Engineer: One aspartate stands out on this target, a BrnT family toxin from Devosia. It sits in a loop, and two arginines of the starting nanobody reach it. Here are the two chains.

Target: MDFEWDPEKAERNLAKHGVGFEVVLGLDWDVCPIFDDVRFDYGEARYIAYARSTSGQRYVVAFTLRTGTYRIISVRPFGRKENRIYGE
Starting nanobody: EVQLVESGGGLVQAGGSLRLSCAASGSISNFLVMGWYRQAPGKQRVVVASILSSGSTYYSNSVKGRFTISRDNAKNTVYLQMNSLKPEDTAVYYCWLFTRRNKDYWGQGTQVTVSS

Structure prediction before any mutation:
């Protein structure tokens, strides 16, 4: 398994954004844009990916890294701004 | 397979400076992040600084403003410039690389000792 997450966070994310964390398994991690998440001092390095599935669905994924694993923090669909910048 | 080789550690007085280097051998074309962890005696290994393949950097609060991470893409080398060193910076410093395919690589570590 290349990914991990807190199941309770996944349930809250689904309720809030309509997206289950399992979508990350089908995303283009090899090539998607990834940046540091500098919005807050989290006490750890956090990152944001602007990723696409093979079906063309696009997600903003917040995550951190653990030994050998992407740890997923949140997932939401692209909004208008992300589509303009990264959607092509 | 990737190998990471650290250099630049040593003994230095408080207030001094050291520059650590980490050279990567092998194919790192799909790396996501390179960086430095440290482990003081009896403590867990913790992040010090990291740099994304895009060039963005992260620093832990304990080193922010004193340490600078940089990368030489042509040499596949990451550097940690450590200024204003304190005794609490004493640790083994490990180079770290994480690939987009979930593969970690770790250096063997280099000792940094800061005397008062």
């Amino acid at each position: 398994m290349d990914f991990e997450w807190d199941p309770e966070k996944a349930e809250r994310n689904l309720a809030k954004h309509g997206v289950g964390f399992e979508v990350v398994l089908g995303l283009d991690w090899d090539v998607c844009p990834i940046f540091d998440d500098v919005r807050f001092d989290y006490g750890e390095a956090r990152y944001i990916a602007y990723a696409r599935s093979t079906s063309g669905q696009r997600y903003v994924v917040a995550f951190t890294l653990r030994t050998g694993t992407y740890r997923i923090i949140s997932v939401r669909p692209f909004g208008r701004k992300e589509n303009r910048i990264y959607g092509e | 397979e990737v190998q990471l080789v650290e250099s630049g550690g040593g003994l230095v007085q408080a207030g001094g400076s050291l520059r650590l280097s980490c050279a990567a051998s092998g194919s790192i074309s799909n790396f996501l992040v390179m960086g430095w962890y440290r482990q003081a005696p009896g403590k867990q290994r913790v992040v010090v600084a990291s740099i994304l393949s895009s060039g963005s950097t992260y620093y832990s609060n304990s080193v922010k403003g004193r340490f600078t991470i940089s990368r030489d893409n042509a040499k596949n080398t990451v550097y940690l410039q450590m200024n204003s060193l304190k005794p609490e910076d004493t640790a083994v410093y490990y180079c770290w690389l994480f690939t987009r395919r979930n593969k970690d690589y770790w250096g063997q570590g280099t000792q940094v000792t800061v005397s008062s």

What holds them together at the start?

Analyst: These effects are all computed: both the structures and the judgments of binding at the interface come from prediction, not measurement. The aspartate is the target's Asp30. The binder's Arg101 forms a salt bridge with it, while Arg100 packs on it and on Ile34, and hydrogen-bonds through its side chain to the backbone of Trp29 and Cys32. All of this comes from CDR3, where Trp96 and Phe98 also cover the target's Leu65. CDR2 supplies Leu52, against Phe35, Asp36 and Tyr47, and Tyr58, against Glu44 and Ala45. Leu32 in CDR1 packs on Ile34.

Engineer: The first round pairs Ser54 to Thr in CDR2 with Asn102 to Pro in CDR3. What changes?

Analyst: In the starting design, which is the first parent, Ser54 has no lasting contact. Asn102 packs on the target's Asp2 and Tyr70, and its side chain hydrogen-bonds to the backbone of Asp2. The pair is predicted to strengthen binding greatly, so it becomes the new parent. Pro102 gives up that hydrogen bond but packs on Asp2, Gly68 and Tyr70. Thr54 just reaches Ile34, and Arg101 loses its salt bridge with Asp30. Proline's stiffness may help hold CDR3 in shape, though the two mutations are not separated.

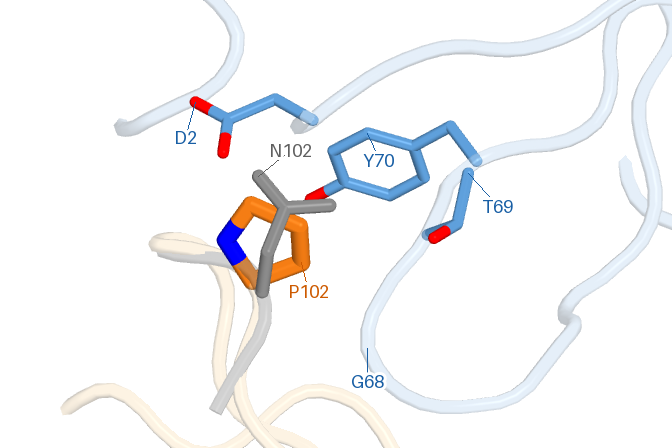
Asn102 to Pro near the target's Asp2, Gly68, Thr69 and Tyr70, with the old side chain in gray, the new one in orange and the target's residues in blue. Dashes in these pictures mark polar contacts in a single prediction; only those that persist from model to model count as bonds in the text.

Engineer: Next, Leu52 to Phe in CDR2 together with Phe98 to Arg in CDR3?

Analyst: Leu52 lies against Phe35, Asp36 and Tyr47 of the target, and Phe98 against Leu65, Gly68 and Tyr70. This pair is predicted to weaken binding severely, and the parent stays. The model finds no reliable placement for either new side chain. A likely factor is the charge that arginine brings to a greasy, aromatic patch.

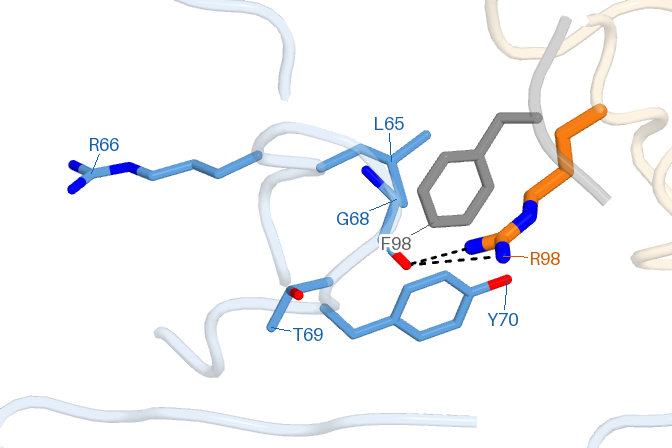
Phe98 to Arg beside the target's Leu65, Arg66, Gly68, Thr69 and Tyr70.

Engineer: What about the same two positions with Leu52 to Tyr and Phe98 to Asn?

Analyst: The parent's contacts are those just described. The variant is far less likely to bind, by the model, so it is not carried forward. Again neither new residue has a trustworthy position. Asparagine is smaller and polar, so it probably covers Leu65 and Tyr70 less well than a phenylalanine ring.

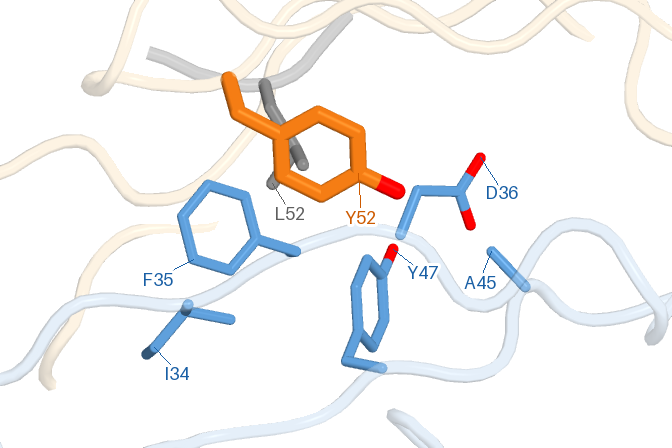
Leu52 to Tyr beside the target's Ile34, Phe35, Asp36, Ala45 and Tyr47.

Engineer: Now Tyr58 to Trp in CDR2, with Arg100 to Tyr in CDR3?

Analyst: In the parent, Tyr58 packs on Glu44 and Ala45, and its side chain hydrogen-bonds to the backbone of Glu44. Arg100 keeps its side-chain bonds to the backbone of Trp29 and Cys32, its packing on Asp30 and Ile34, and a bond from its own backbone to Tyr70. The double mutation is predicted to be strongly deleterious, and the parent is retained. No dependable new contacts emerge. Losing the positive charge beside Asp30 is a plausible cause, but Trp58 may share the blame.

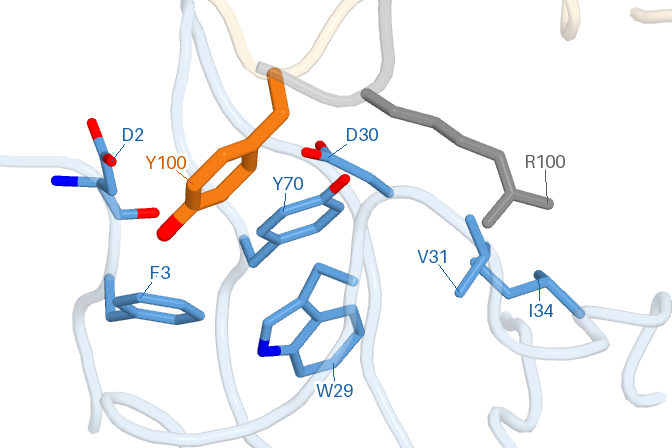
Arg100 to Tyr, laid onto the earlier design's pose, near the target's Asp2, Phe3, Trp29, Asp30, Val31, Ile34 and Tyr70.

Engineer: The next round has Asn30 to Ser in CDR1 and Leu52 to Phe again. Does the different partner matter?

Analyst: Asn30 makes no lasting contact in the parent, while Leu52 still packs on Phe35, Asp36 and Tyr47. The result is predicted to bind much worse, and the parent remains in place. Neither replacement can be placed with confidence. Phenylalanine is bulkier than leucine, so crowding at position 52 is a reasonable suspicion.

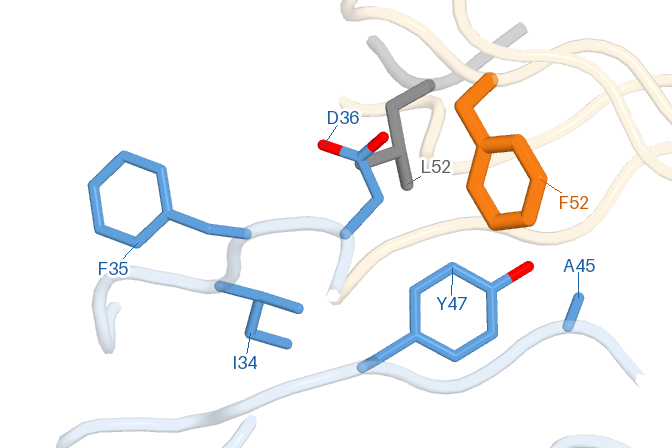
Leu52 to Phe beside the target's Ile34, Phe35, Asp36, Ala45 and Tyr47.

Engineer: And Leu52 to Val, combined with Arg101 to Lys in CDR3?

Analyst: Leu52 has the same three neighbors, and Arg101, its salt bridge already gone, only grazes Asp2. This round is predicted to be beneficial, a clear gain though a smaller one than the first, and it becomes the parent. Val52 itself touches less, packing only on Tyr47, and Lys101 has no lasting contact. Elsewhere, Leu32 adds Leu65, and Thr54 now packs on Phe35 and hydrogen-bonds through its side chain to the backbone of Ile34. Phe98 loses Tyr70. The smaller valine may let its neighbors settle closer, but the share of each mutation is unknown.

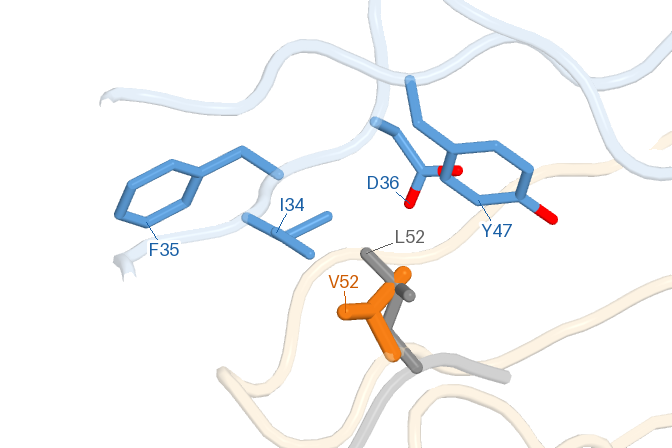
Leu52 to Val beside the target's Ile34, Phe35, Asp36 and Tyr47.

Engineer: From that parent, Phe98 to Leu and Pro102 to Ala, both in CDR3?

Analyst: Phe98 now packs on Leu65 and Gly68, and Pro102 on Asp2, Gly68 and Tyr70. The pair is predicted to weaken binding drastically, leaving the parent unchanged. The new side chains have no settled pose. Both are smaller than what they replace, and one loses an aromatic ring, so poorer coverage of the target is likely.

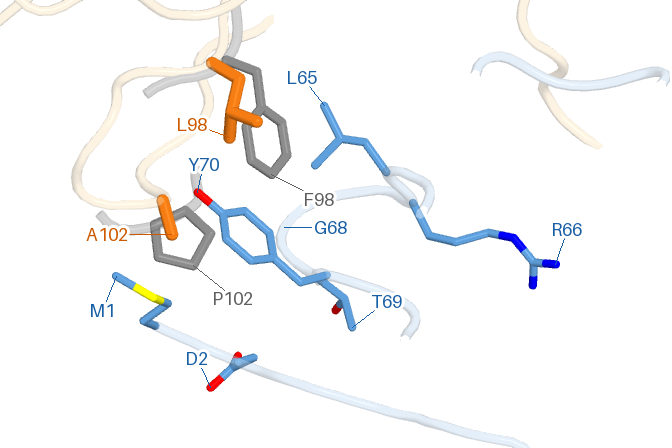
Phe98 to Leu and Pro102 to Ala near the target's Met1, Asp2, Leu65, Arg66, Gly68, Thr69 and Tyr70.

Engineer: How about Val33 to Phe in CDR1 with Ser50 to Tyr in CDR2?

Analyst: Both sit at the edge of the contact: Val33 brushes Tyr47 and Leu65, and Ser50 brushes Tyr47. The model expects far worse binding, and the parent holds. It offers no convincing arrangement for either aromatic residue. Two much larger side chains near Tyr47 could well crowd the interface.

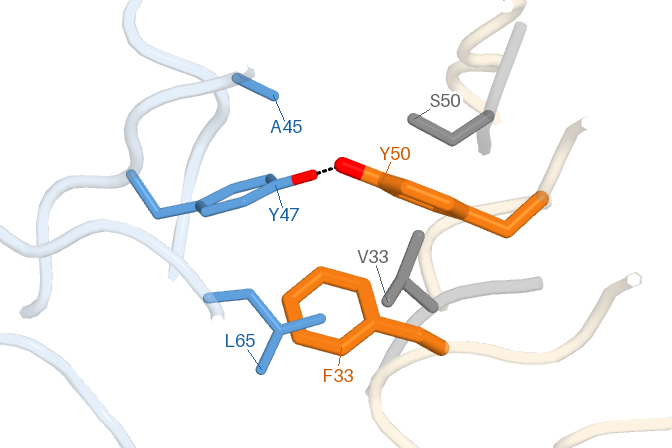
Val33 to Phe and Ser50 to Tyr near the target's Ala45, Tyr47 and Leu65.

Engineer: Then Tyr58 to Arg, along with Arg100 to Phe?

Analyst: Tyr58 packs on Glu44 and Ala45. Arg100 still bonds to the backbone of Trp29 and Cys32 and packs on Asp30 and Ile34. Binding is predicted to fall steeply, so the parent is kept. No new contact can be trusted. Phenylalanine has neither arginine's charge nor its ability to hydrogen-bond through the side chain, which may explain part of the loss.

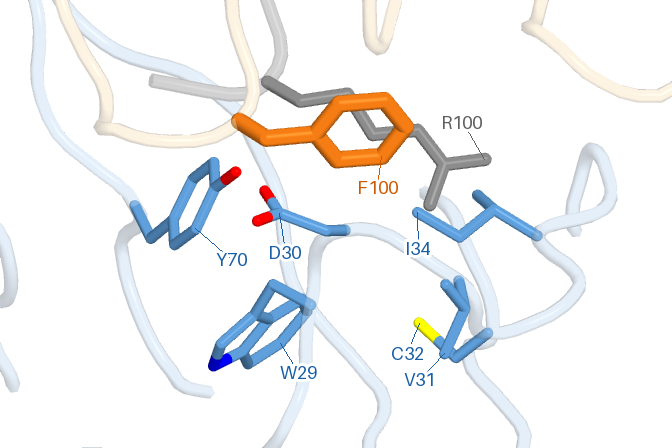
Arg100 to Phe near the target's Trp29, Asp30, Val31, Cys32, Ile34 and Tyr70.

Engineer: Next come Leu32 to Phe in CDR1 and Phe98 to Met in CDR3?

Analyst: These two share a target residue: Leu32 packs on Ile34 and Leu65, Phe98 on Leu65 and Gly68. The variant is much less likely to bind, by the model, and is set aside. Neither side chain finds a firm position. Methionine is greasy but has no ring, which suggests that hydrophobicity alone is not enough at position 98.

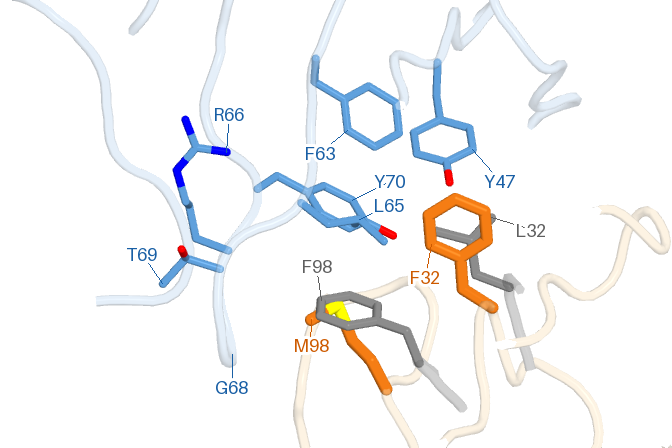
Leu32 to Phe and Phe98 to Met near the target's Tyr47, Phe63, Leu65, Arg66, Gly68, Thr69 and Tyr70.

Engineer: Two CDR1 mutations now, Asn30 to Arg and Val33 to Leu. What happens?

Analyst: Asn30 lightly meets the target's Asp30, and Val33 touches Tyr47 and Leu65 just as lightly. Together the changes are predicted to be highly deleterious, and the parent survives. The new contacts are unresolved. An arginine might be expected to suit Asp30, so charge doesn't explain this result; the slightly larger Leu33 may not fit.

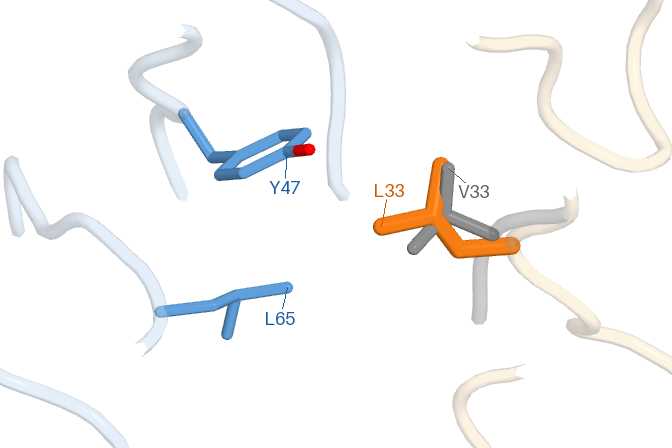
Val33 to Leu, laid onto the earlier design's pose, near the target's Tyr47 and Leu65.

Engineer: What of Asn30 to Asp, paired with Thr54 to Pro in CDR2?

Analyst: Asn30 has that same light touch on Asp30. Thr54 packs on Phe35 and its side chain hydrogen-bonds to the backbone of Ile34. The model predicts a heavy loss of binding, and the parent stands. It gives no secure pose for the new residues. Proline's side chain cannot replace threonine's hydrogen bond, a probable contributor.

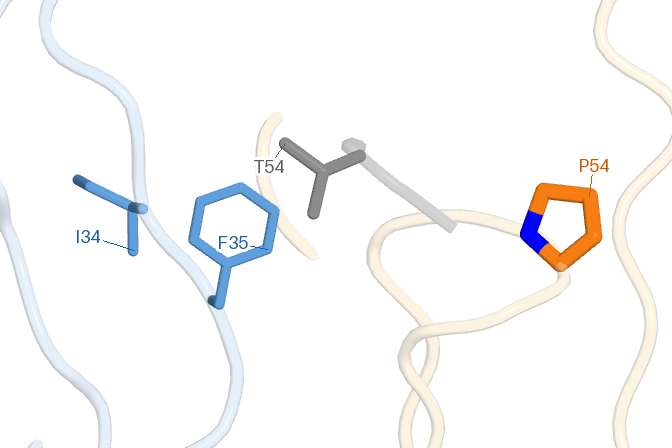
Thr54 to Pro, laid onto the earlier design's pose, near the target's Ile34 and Phe35.

Engineer: Thr54 to Val keeps a similar size. How does it do with Pro102 to Ile?

Analyst: Thr54 has the contacts just given, and Pro102 packs on Asp2, Gly68 and Tyr70. This combination is predicted to bind far worse, so the parent is not replaced. The new contacts remain uncertain. Valine lacks the hydroxyl group, so the bond to Ile34 is probably lost here too, though Ile102 may also do harm.

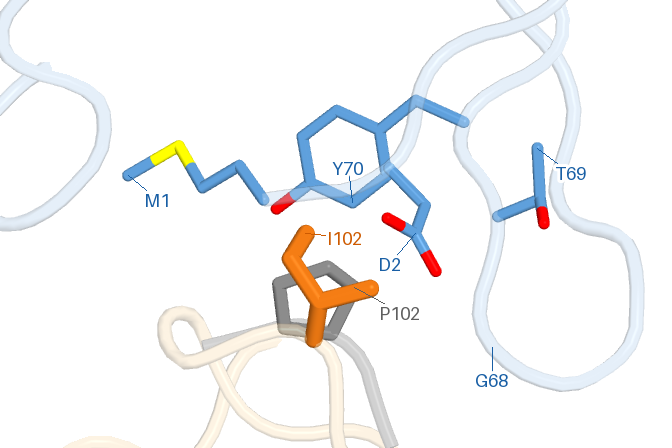
Pro102 to Ile near the target's Met1, Asp2, Gly68, Thr69 and Tyr70.

Engineer: Pro102 to Tyr with its neighbor, Lys103 to Phe?

Analyst: Pro102 has its usual three partners, and Lys103 skims Gly68. The change is predicted to weaken binding by a wide margin, and the parent carries on. Neither aromatic side chain is placed reliably. Both the added bulk and the loss of proline's stiffness could disturb CDR3.

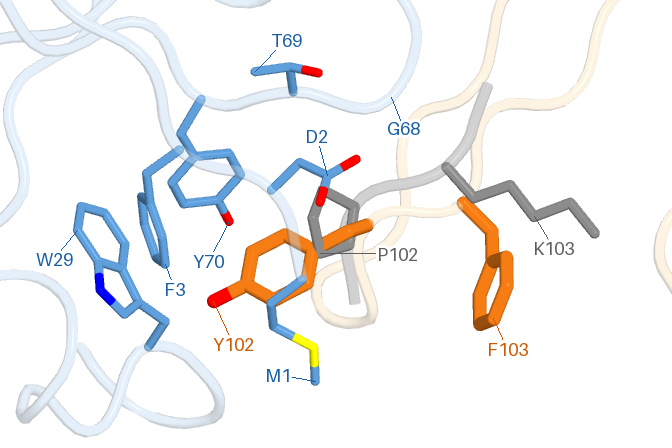
Pro102 to Tyr and Lys103 to Phe near the target's Met1, Asp2, Phe3, Trp29, Gly68, Thr69 and Tyr70.

Engineer: Back in CDR1, Asn30 to Tyr and Leu32 to Met?

Analyst: Asn30 touches Asp30 faintly, while Leu32 packs on Ile34 and Leu65. By the model, binding becomes far less likely, and the parent is unchanged. No clear pose appears for either residue. Methionine is also greasy and close to leucine in size, so the known contacts don't account for the drop.

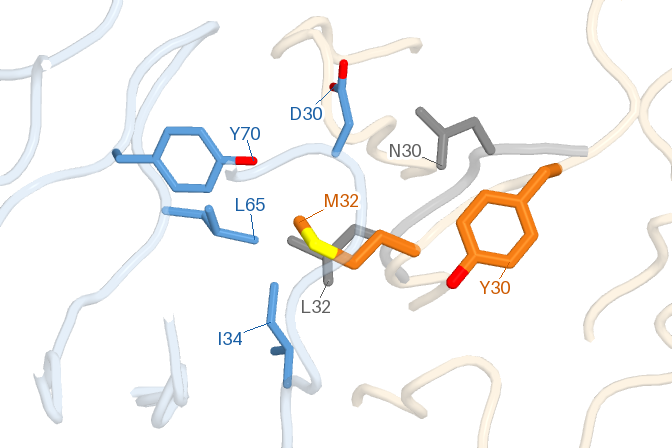
Asn30 to Tyr and Leu32 to Met near the target's Asp30, Ile34, Leu65 and Tyr70.

Engineer: Phe98 to Tyr would keep the ring. With Pro102 to Ile, what is the result?

Analyst: Phe98 packs on Leu65 and Gly68, Pro102 on Asp2, Gly68 and Tyr70. The pair is still predicted to be severely deleterious, and the parent remains. This time the contacts are visible. Tyr98 packs on Leu65 and Tyr70 and hydrogen-bonds through its side chain to the backbone of Arg66 and Thr69. Ile102 keeps its partner's old contacts and adds Thr69. However, three hydrogen bonds vanish: Thr57's backbone to Asp36, Arg100's backbone to Tyr70, and Asp104's side chain to the backbone of Gly68. The local gains apparently don't repay those losses.

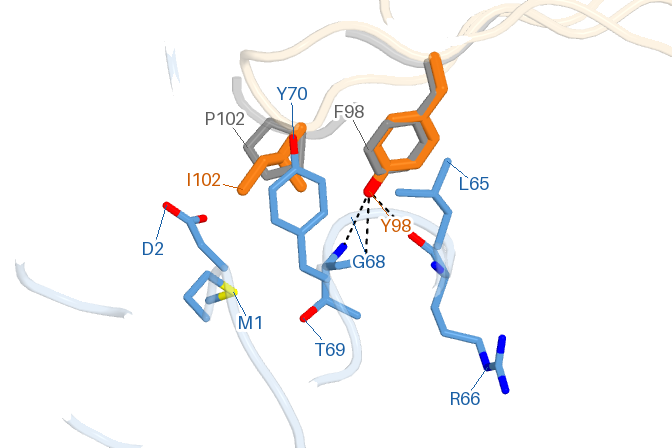
Phe98 to Tyr and Pro102 to Ile near the target's Met1, Asp2, Leu65, Arg66, Gly68, Thr69 and Tyr70.

Engineer: And Leu32 to Phe with Tyr58 to Ile?

Analyst: Leu32 packs on Ile34 and Leu65, Tyr58 on Glu44 and Ala45. The mutations are predicted to weaken binding strongly, and the parent is kept. Neither new side chain has a dependable pose. Isoleucine lacks tyrosine's ring and hydroxyl, while Phe32 is bulkier than leucine; either could matter.

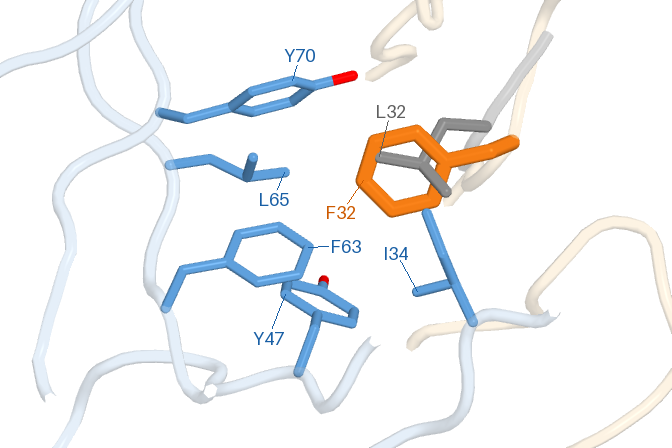
Leu32 to Phe near the target's Ile34, Tyr47, Phe63, Leu65 and Tyr70.

Engineer: Which design finishes as the best?

Analyst: The one with Leu52 to Val, Ser54 to Thr, Arg101 to Lys and Asn102 to Pro. It is predicted to bind far better than the start, with moderate confidence in its interface.

Final nanobody: EVQLVESGGGLVQAGGSLRLSCAASGSISNFLVMGWYRQAPGKQRVVVASIVSTGSTYYSNSVKGRFTISRDNAKNTVYLQMNSLKPEDTAVYYCWLFTRKPKDYWGQGTQVTVSS

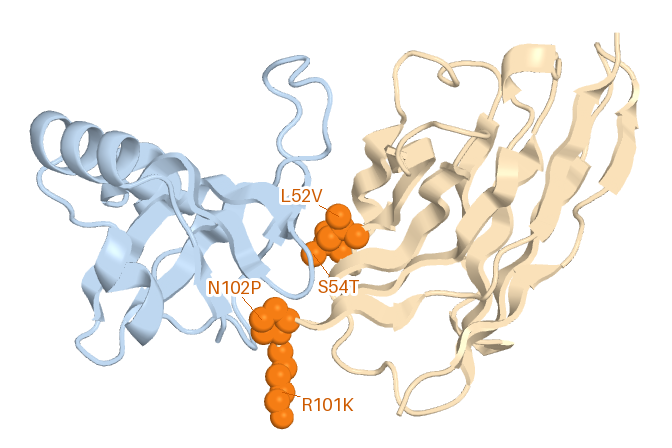
The whole final complex, with the target in pale blue, the binder in pale orange and the side chains that differ from the start as orange spheres.

Engineer: So what does this target want from a binder?

Analyst: The predictions favor a positively charged, hydrogen-bonding arginine at position 100, by Asp30 and the backbone of Trp29 and Cys32. They favor phenylalanine at 98 over Leu65 and Gly68: charged, polar, ringless and hydroxylated substitutes all fare badly. Proline suits 102, beside Asp2, Gly68 and Tyr70; alanine, isoleucine and tyrosine do not.

In CDR2, a small greasy valine at 52 looks better than an aromatic residue. Threonine at 54 pairs a hydroxyl with a modest size, and tyrosine at 58 is best left against Glu44 and Ala45. In CDR1, keep Leu32 on Ile34 and Leu65, avoid enlarging Val33, and leave Asn30 alone, since serine, arginine, aspartate and tyrosine all appear in losing pairs.

Every round changes two residues, so these are leanings, not isolated effects. Trp96, Asn61, Ser56 and Asp104 also contact the target in the final model, but no round mutates them, so their importance is untested.